Side-chain substitutions in a nanobody designed against mouse FKBP14

A tryptophan on one strand of the target, touched by all three CDRs of the starting nanobody, is the landmark of this site. The target is the FKBP-type domain of the mouse peptidyl-prolyl cis-trans isomerase FKBP14. All structures and binding effects here are computed, and none is measured.

Target sequence: GDLMLVHYEGYLEKDGSLFHSTHKHNNGQPVWFTLGILEVLKGWDQGLKGMCVGEKRKLTVPPALGYGKEGKGKIPPESTLIFNIDLLEIR

Starting nanobody: EVQLVESGGGLVQPGRSLTLSCAASGSPISTNFMGWYRQAPGKQRELVAAIKGGILIYADSVKGRFTISRDNAKNSIYLQMNSLRPEDTALYYCAREIPNDVMETYWGQGTQVTVSS

Numbering runs sequentially along each chain, without an antibody scheme, which makes that tryptophan Trp32. Each design is compared with the template, meaning the best variant up to that point.

1. In silico, Val102 to Leu in CDR3 should raise affinity for the target. Both side chains touch target Tyr8, Leu41 and Phe83, but leucine also reaches Val40 and Trp44 while giving up the contact and backbone hydrogen bond with Tyr67. Better filling of this hydrophobic pocket probably outweighs that loss, along with the loss of backbone hydrogen bonds from binder Met103 and Thr105. Leu102 joins the template.

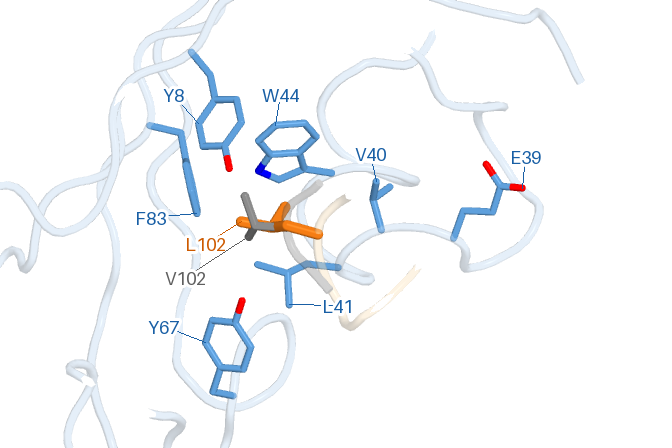
Val102 to Leu, with the old side chain gray, the new one orange, and target residues including Tyr8, Val40, Trp44 and Tyr67 blue. Each close-up shows one of several predicted models, with close polar atoms joined by dashes; the text counts only contacts that most of the models share.

2. For Lys52 to Asn in CDR2, the model expects binding to fall sharply. Lysine makes a hydrogen bond to target Thr34 and a salt bridge with Glu39, whereas asparagine only grazes these residues and Leu3. It is polar, but seems to lack the reach and charge needed here. The template keeps Lys52.

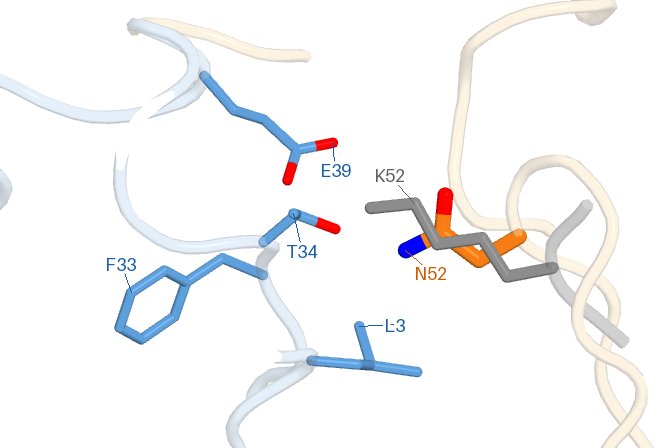
Lys52 to Asn, shown with target Leu3, Thr34 and Glu39.

3. Note that Lys52 to Ala is expected to weaken the complex greatly. Alanine rests against target Leu3, but a methyl group cannot bond to Thr34 or Glu39. Binder residues 102 and 105 pick up backbone hydrogen bonds, which apparently fall well short of compensating.

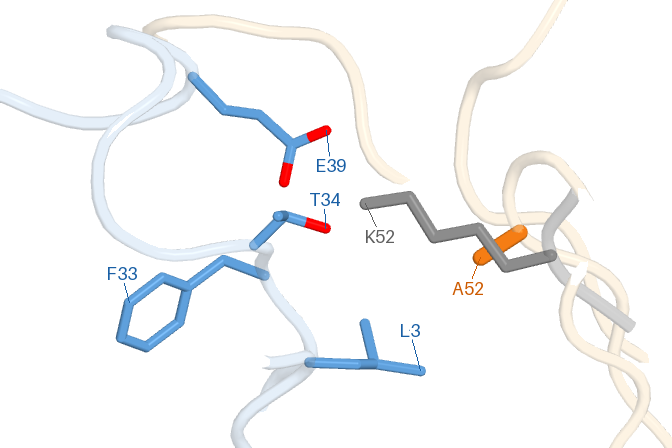
Lys52 to Ala beside target Leu3, Thr34 and Glu39.

4. The complex bearing Phe33 to Ser in the binder's CDR1 is likely far looser than with the template. The phenyl ring lies against target Trp32, which serine hardly reaches. Binder Leu47 also loses touch with Trp32, and Lys52 loses its bond to target Thr34, so the ring may both cover the tryptophan and steady its neighbours.

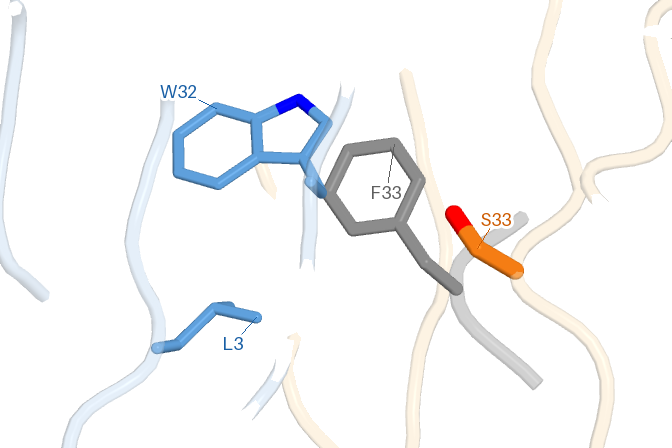
Binder Phe33 to Ser, with target Leu3 and Trp32.

5. In silico, Thr105 to Val in CDR3 should raise affinity. Threonine touches target Asn26 and hydrogen-bonds to it. Valine, with a methyl in place of the hydroxyl, keeps only the packing, while target Trp32 trades contact with binder Leu47 for contact with Glu97. Possibly the hydrogen bond does not repay the cost of taking water away from the hydroxyl. Val105 is carried forward.

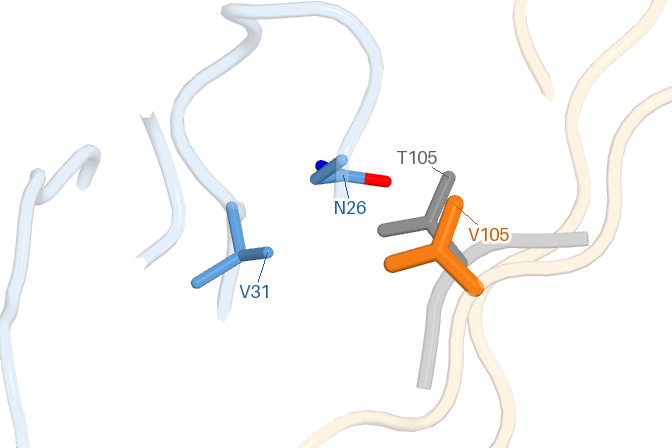
Thr105 to Val near target Asn26 and Val31.

6. For Pro99 to His in CDR3, the model expects a large fall in binding. Histidine keeps proline's contact with target Glu39, reaches target Phe33 and bonds to the Trp32 backbone. However, hydrogen bonds from binder Asn100 to target Lys72 and from binder Asp101 to target Leu41 disappear. Proline's rigid ring may hold the loop in a shape that supports them.

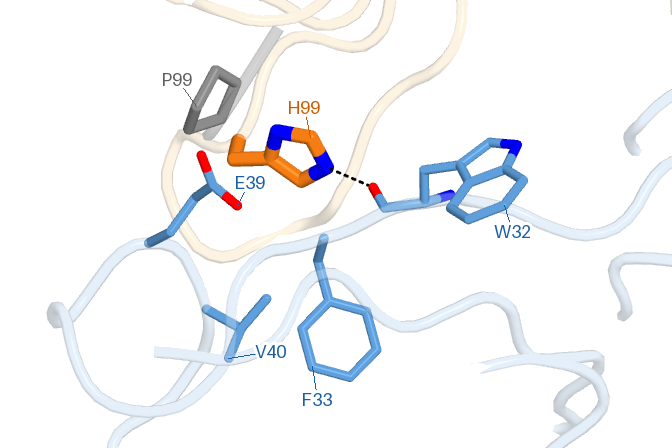
Pro99 to His, with target Trp32, Phe33 and Glu39.

7. Val105 to Gln is expected to weaken the complex. Glutamine still touches target Asn26 and adds Val31, and binder Leu47 regains target Trp32, so the contacts alone do not explain the drop. Taken with the threonine result, it suggests that this position prefers a compact nonpolar group. Valine stays.

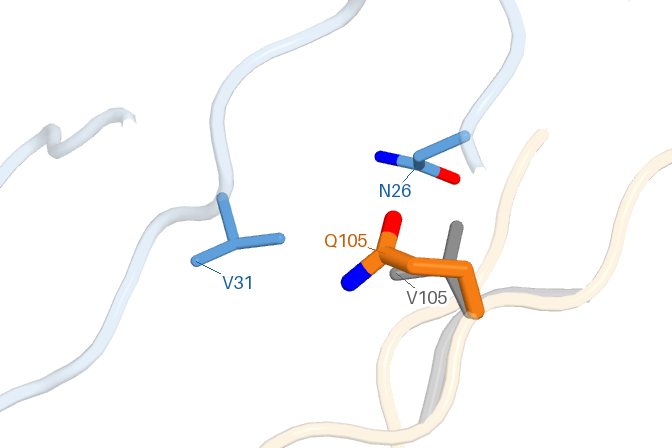
Val105 to Gln alongside target Asn26 and Val31.

8. With Glu97 to Met in CDR3, the complex is likely looser than with the template. Methionine preserves the packing against target Val31 and Trp32 but loses glutamate's hydrogen bond to the Trp32 backbone. No other contact changes, which points to that polar interaction as a useful anchor on the strand.

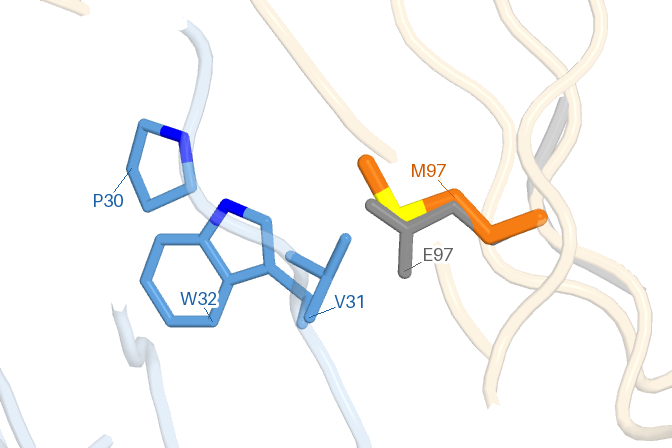
Glu97 to Met, with target Pro30, Val31 and Trp32.

9. In silico, Glu97 to Gln should lower affinity. The amide keeps the bond to the target Trp32 backbone and the Val31 contact, but no longer packs against Trp32. Further along CDR3, the Asn100 side chain lets go of target Lys72 and Asp101 leaves target Leu41, although new backbone bonds form. A hydrogen bond at 97 seems insufficient by itself, and the carboxylate may matter.

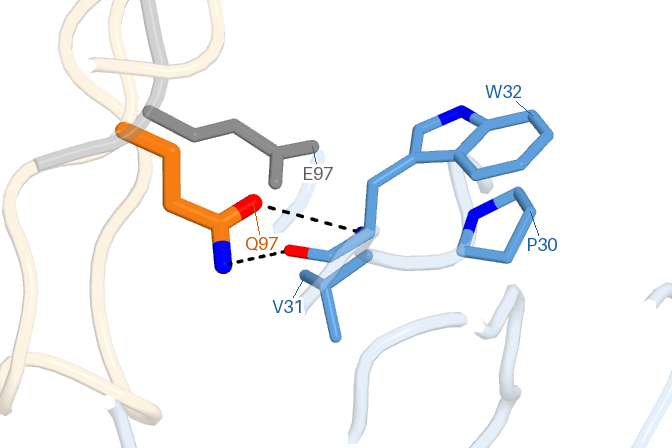
Glu97 to Gln beside target Val31 and Trp32.

10. For Lys52 to Leu, the model expects binding to fall steeply. Like alanine, leucine touches target Leu3 and gives up the bonds to Thr34 and Glu39. Extra hydrophobic bulk appears to be no replacement for a charged amine facing these polar partners.

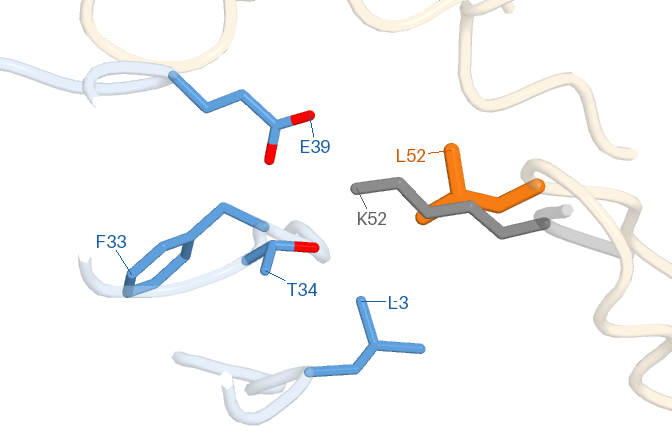
Lys52 to Leu, with target Leu3, Thr34 and Glu39.

11. Note that Glu97 to Ile is expected to weaken the complex severely. Isoleucine retains target Val31 but loses both the packing and the hydrogen bond at Trp32, and other CDR3 contacts rearrange. Methionine and glutamine each keep one of those interactions, which may be why they cost less than this short, branched side chain.

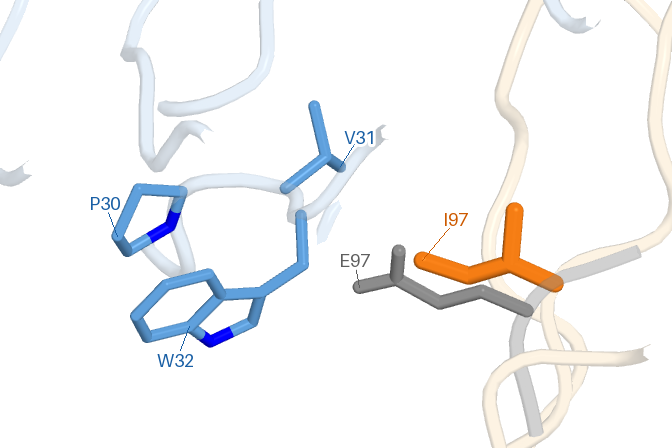
Glu97 to Ile near target Pro30, Val31 and Trp32.

12. The complex bearing Glu104 to Met in CDR3 is likely much looser than with the template. Glutamate only brushes target Lys72 and methionine finds no lasting partner, so direct contacts do not account for so large an effect. The cause may lie in charge or loop shape, since binder Asn100 and Asp101 lose hydrogen bonds to target Lys72 and Leu41, respectively.

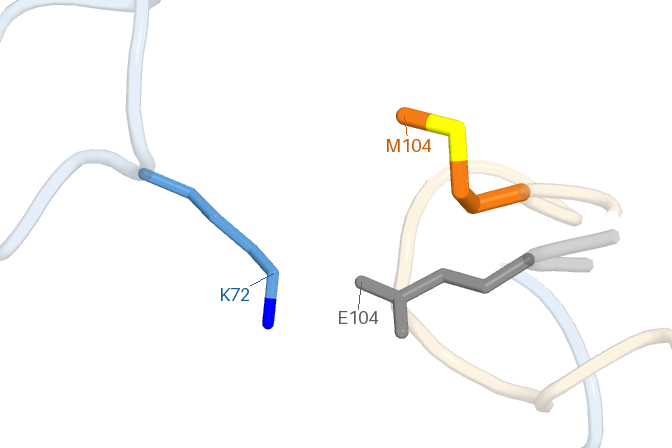
Glu104 to Met, shown with target Lys72.

13. In silico, Leu102 to Arg should lower affinity. Arginine hydrogen-bonds to target Tyr8 and Tyr67 and lies against Tyr8, Phe19 and Phe83, but abandons leucine's contacts with Val40, Leu41 and Trp44. The new bonds probably cannot pay for lost packing and a charge in greasy surroundings. The template keeps leucine.

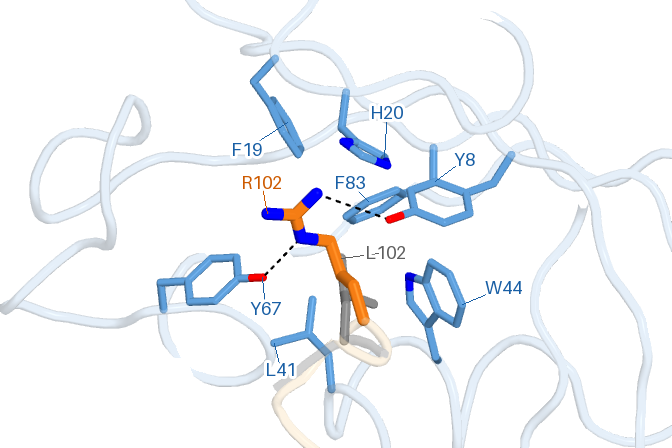
Leu102 to Arg among target Tyr8, Phe19, Trp44, Tyr67 and Phe83.

14. For Pro99 to Arg, the model expects binding to fall a long way. Although it could in principle pair with target Glu39, arginine makes only glancing contact where proline sits snugly. The same Asn100 and Asp101 hydrogen bonds vanish from the binder as with histidine, supporting a loop-shaping role for proline.

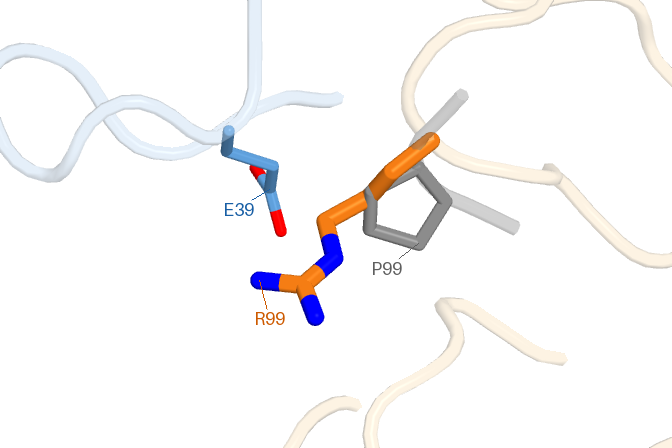
Pro99 to Arg beside target Glu39.

15. Lys52 to Arg is expected to weaken the complex greatly. The salt bridge with target Glu39 survives, but the hydrogen bond to Thr34 does not, and added CDR3 contacts fail to rescue the design. Every replacement tried at 52 loses that bond, suggesting that the site needs lysine's geometry as well as its charge.

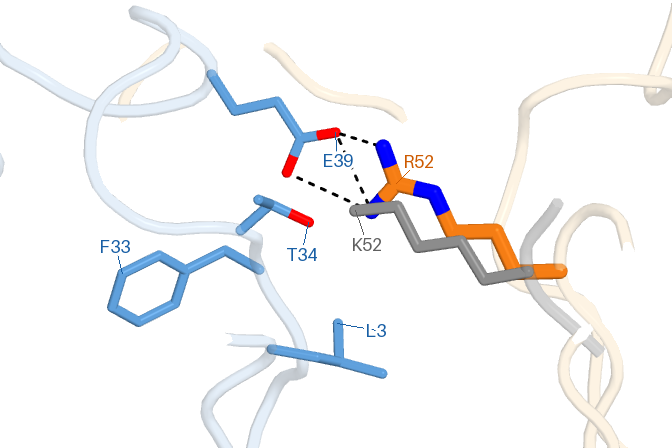
Lys52 to Arg, with target Thr34 and Glu39.

16. With Ile57 to Trp in CDR2, the complex is likely far looser than with the template. Isoleucine touches both target Trp32 and Arg91, while the indole touches only Arg91. The larger ring presumably cannot fit against Trp32, a reminder that more bulk can mean less contact.

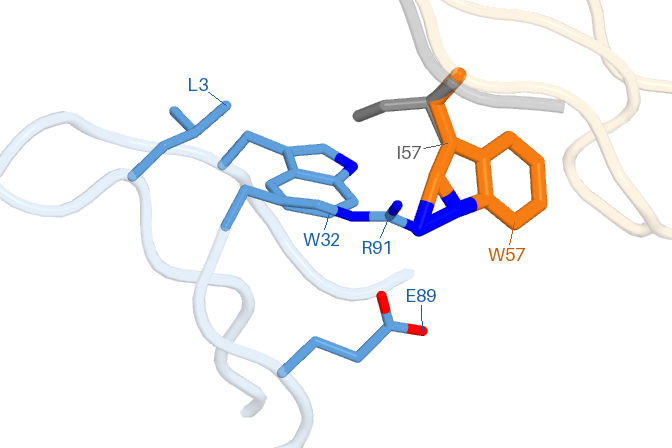
Ile57 to Trp, with target Leu3, Trp32, Glu89 and Arg91.

17. In silico, Met103 to His in CDR3 should lower affinity sharply. Histidine keeps methionine's contacts with target Phe33 and Val40, drops Glu39 and bonds to the Trp32 backbone. Next door, binder Leu102 loses target Leu41. A rigid polar ring seems poorly matched to this largely nonpolar patch, even with a hydrogen bond available.

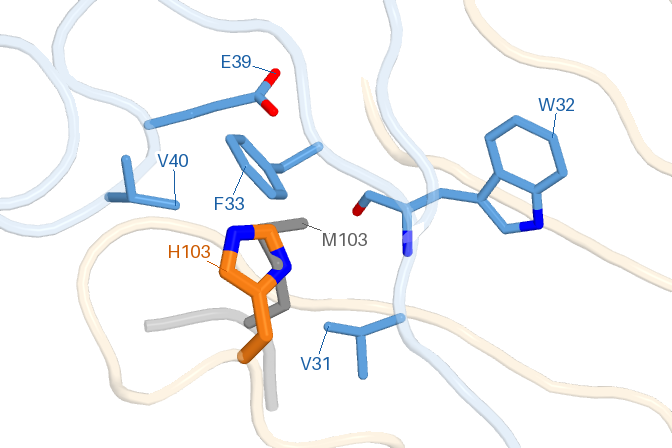
Met103 to His near target Trp32, Phe33, Glu39 and Val40.

18. For Met103 to Ile, the model expects binding to rise. Isoleucine holds on to target Phe33 and Val40 and exchanges Glu39 for Val31, so its partners are now all hydrophobic. That match, perhaps helped by lower flexibility, appears to outweigh the lost packing between binder Asp101 and target Leu41. Ile103 enters the template.

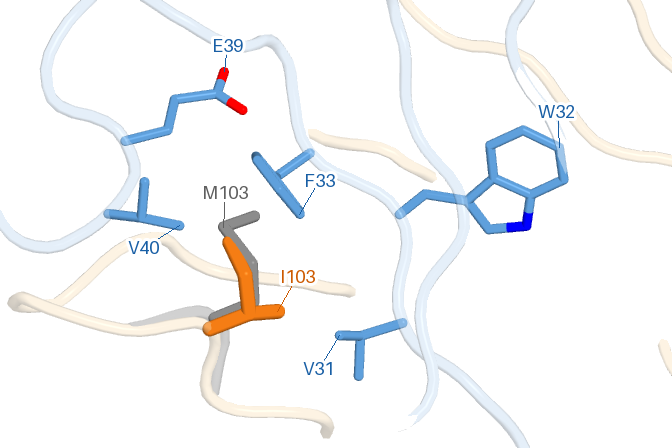
Met103 to Ile near target Val31, Phe33, Glu39 and Val40.

19. Note that Asp101 to Met in CDR3 is expected to leave the strength of the complex about unchanged. Both residues touch target Tyr67 and make a backbone-to-backbone hydrogen bond with Leu41. Methionine forfeits the salt bridge to target Lys72, but it adds packing against Leu41 and binder Glu104 takes over the bridge, so the changes plausibly cancel. The template keeps Asp101.

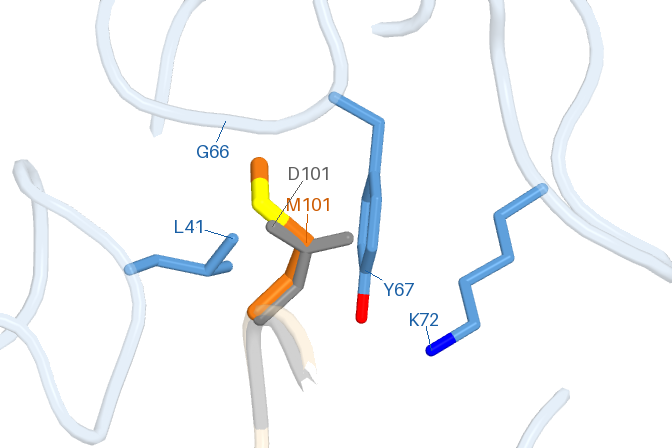
Asp101 to Met, with target Leu41, Tyr67 and Lys72.

The best of the series is design 18, which combines Val102 to Leu, Met103 to Ile and Thr105 to Val. It is predicted to bind far better than the starting nanobody, and its interface is modelled with confidence.

Final nanobody: EVQLVESGGGLVQPGRSLTLSCAASGSPISTNFMGWYRQAPGKQRELVAAIKGGILIYADSVKGRFTISRDNAKNSIYLQMNSLRPEDTALYYCAREIPNDLIEVYWGQGTQVTVSS

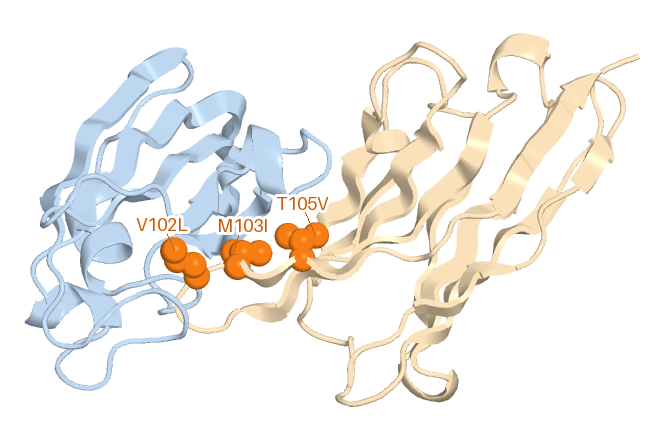
The whole final complex, with the target pale blue, the binder pale orange and the side chains that differ from the start as orange spheres.

So what does this target want from a binder? In CDR3, the predictions favor aliphatic side chains of the right shape: leucine at 102 for the pocket formed by target Tyr8, Val40, Leu41, Trp44 and Phe83, isoleucine at 103 against target Val31, Phe33 and Val40, and valine at 105 beside target Asn26. They also favor surrounding target Trp32 with the binder's aromatic Phe33, its compact Ile57 and its Glu97, whose carboxylate bonds to the strand backbone.

Binder Lys52 is the only residue tried at that position that engages both target Thr34 and Glu39, and even arginine is a poor predicted substitute. Binder Pro99 and Glu104 are favored despite modest direct contact, possibly because they support the loop as it meets target Leu41 and Lys72. Position 101 looks more forgiving, accepting methionine with its backbone bond intact.

The predictions argue against polar or charged groups at binder positions 102, 103 and 105, a small residue at 33, a bulky one at 57, and trading the polar anchors at 52 and 97 for hydrophobic ones. They also warn against judging a substitution by a new hydrogen bond alone, since histidine at 99 or 103 and arginine at 102 all add such bonds and still lower predicted affinity.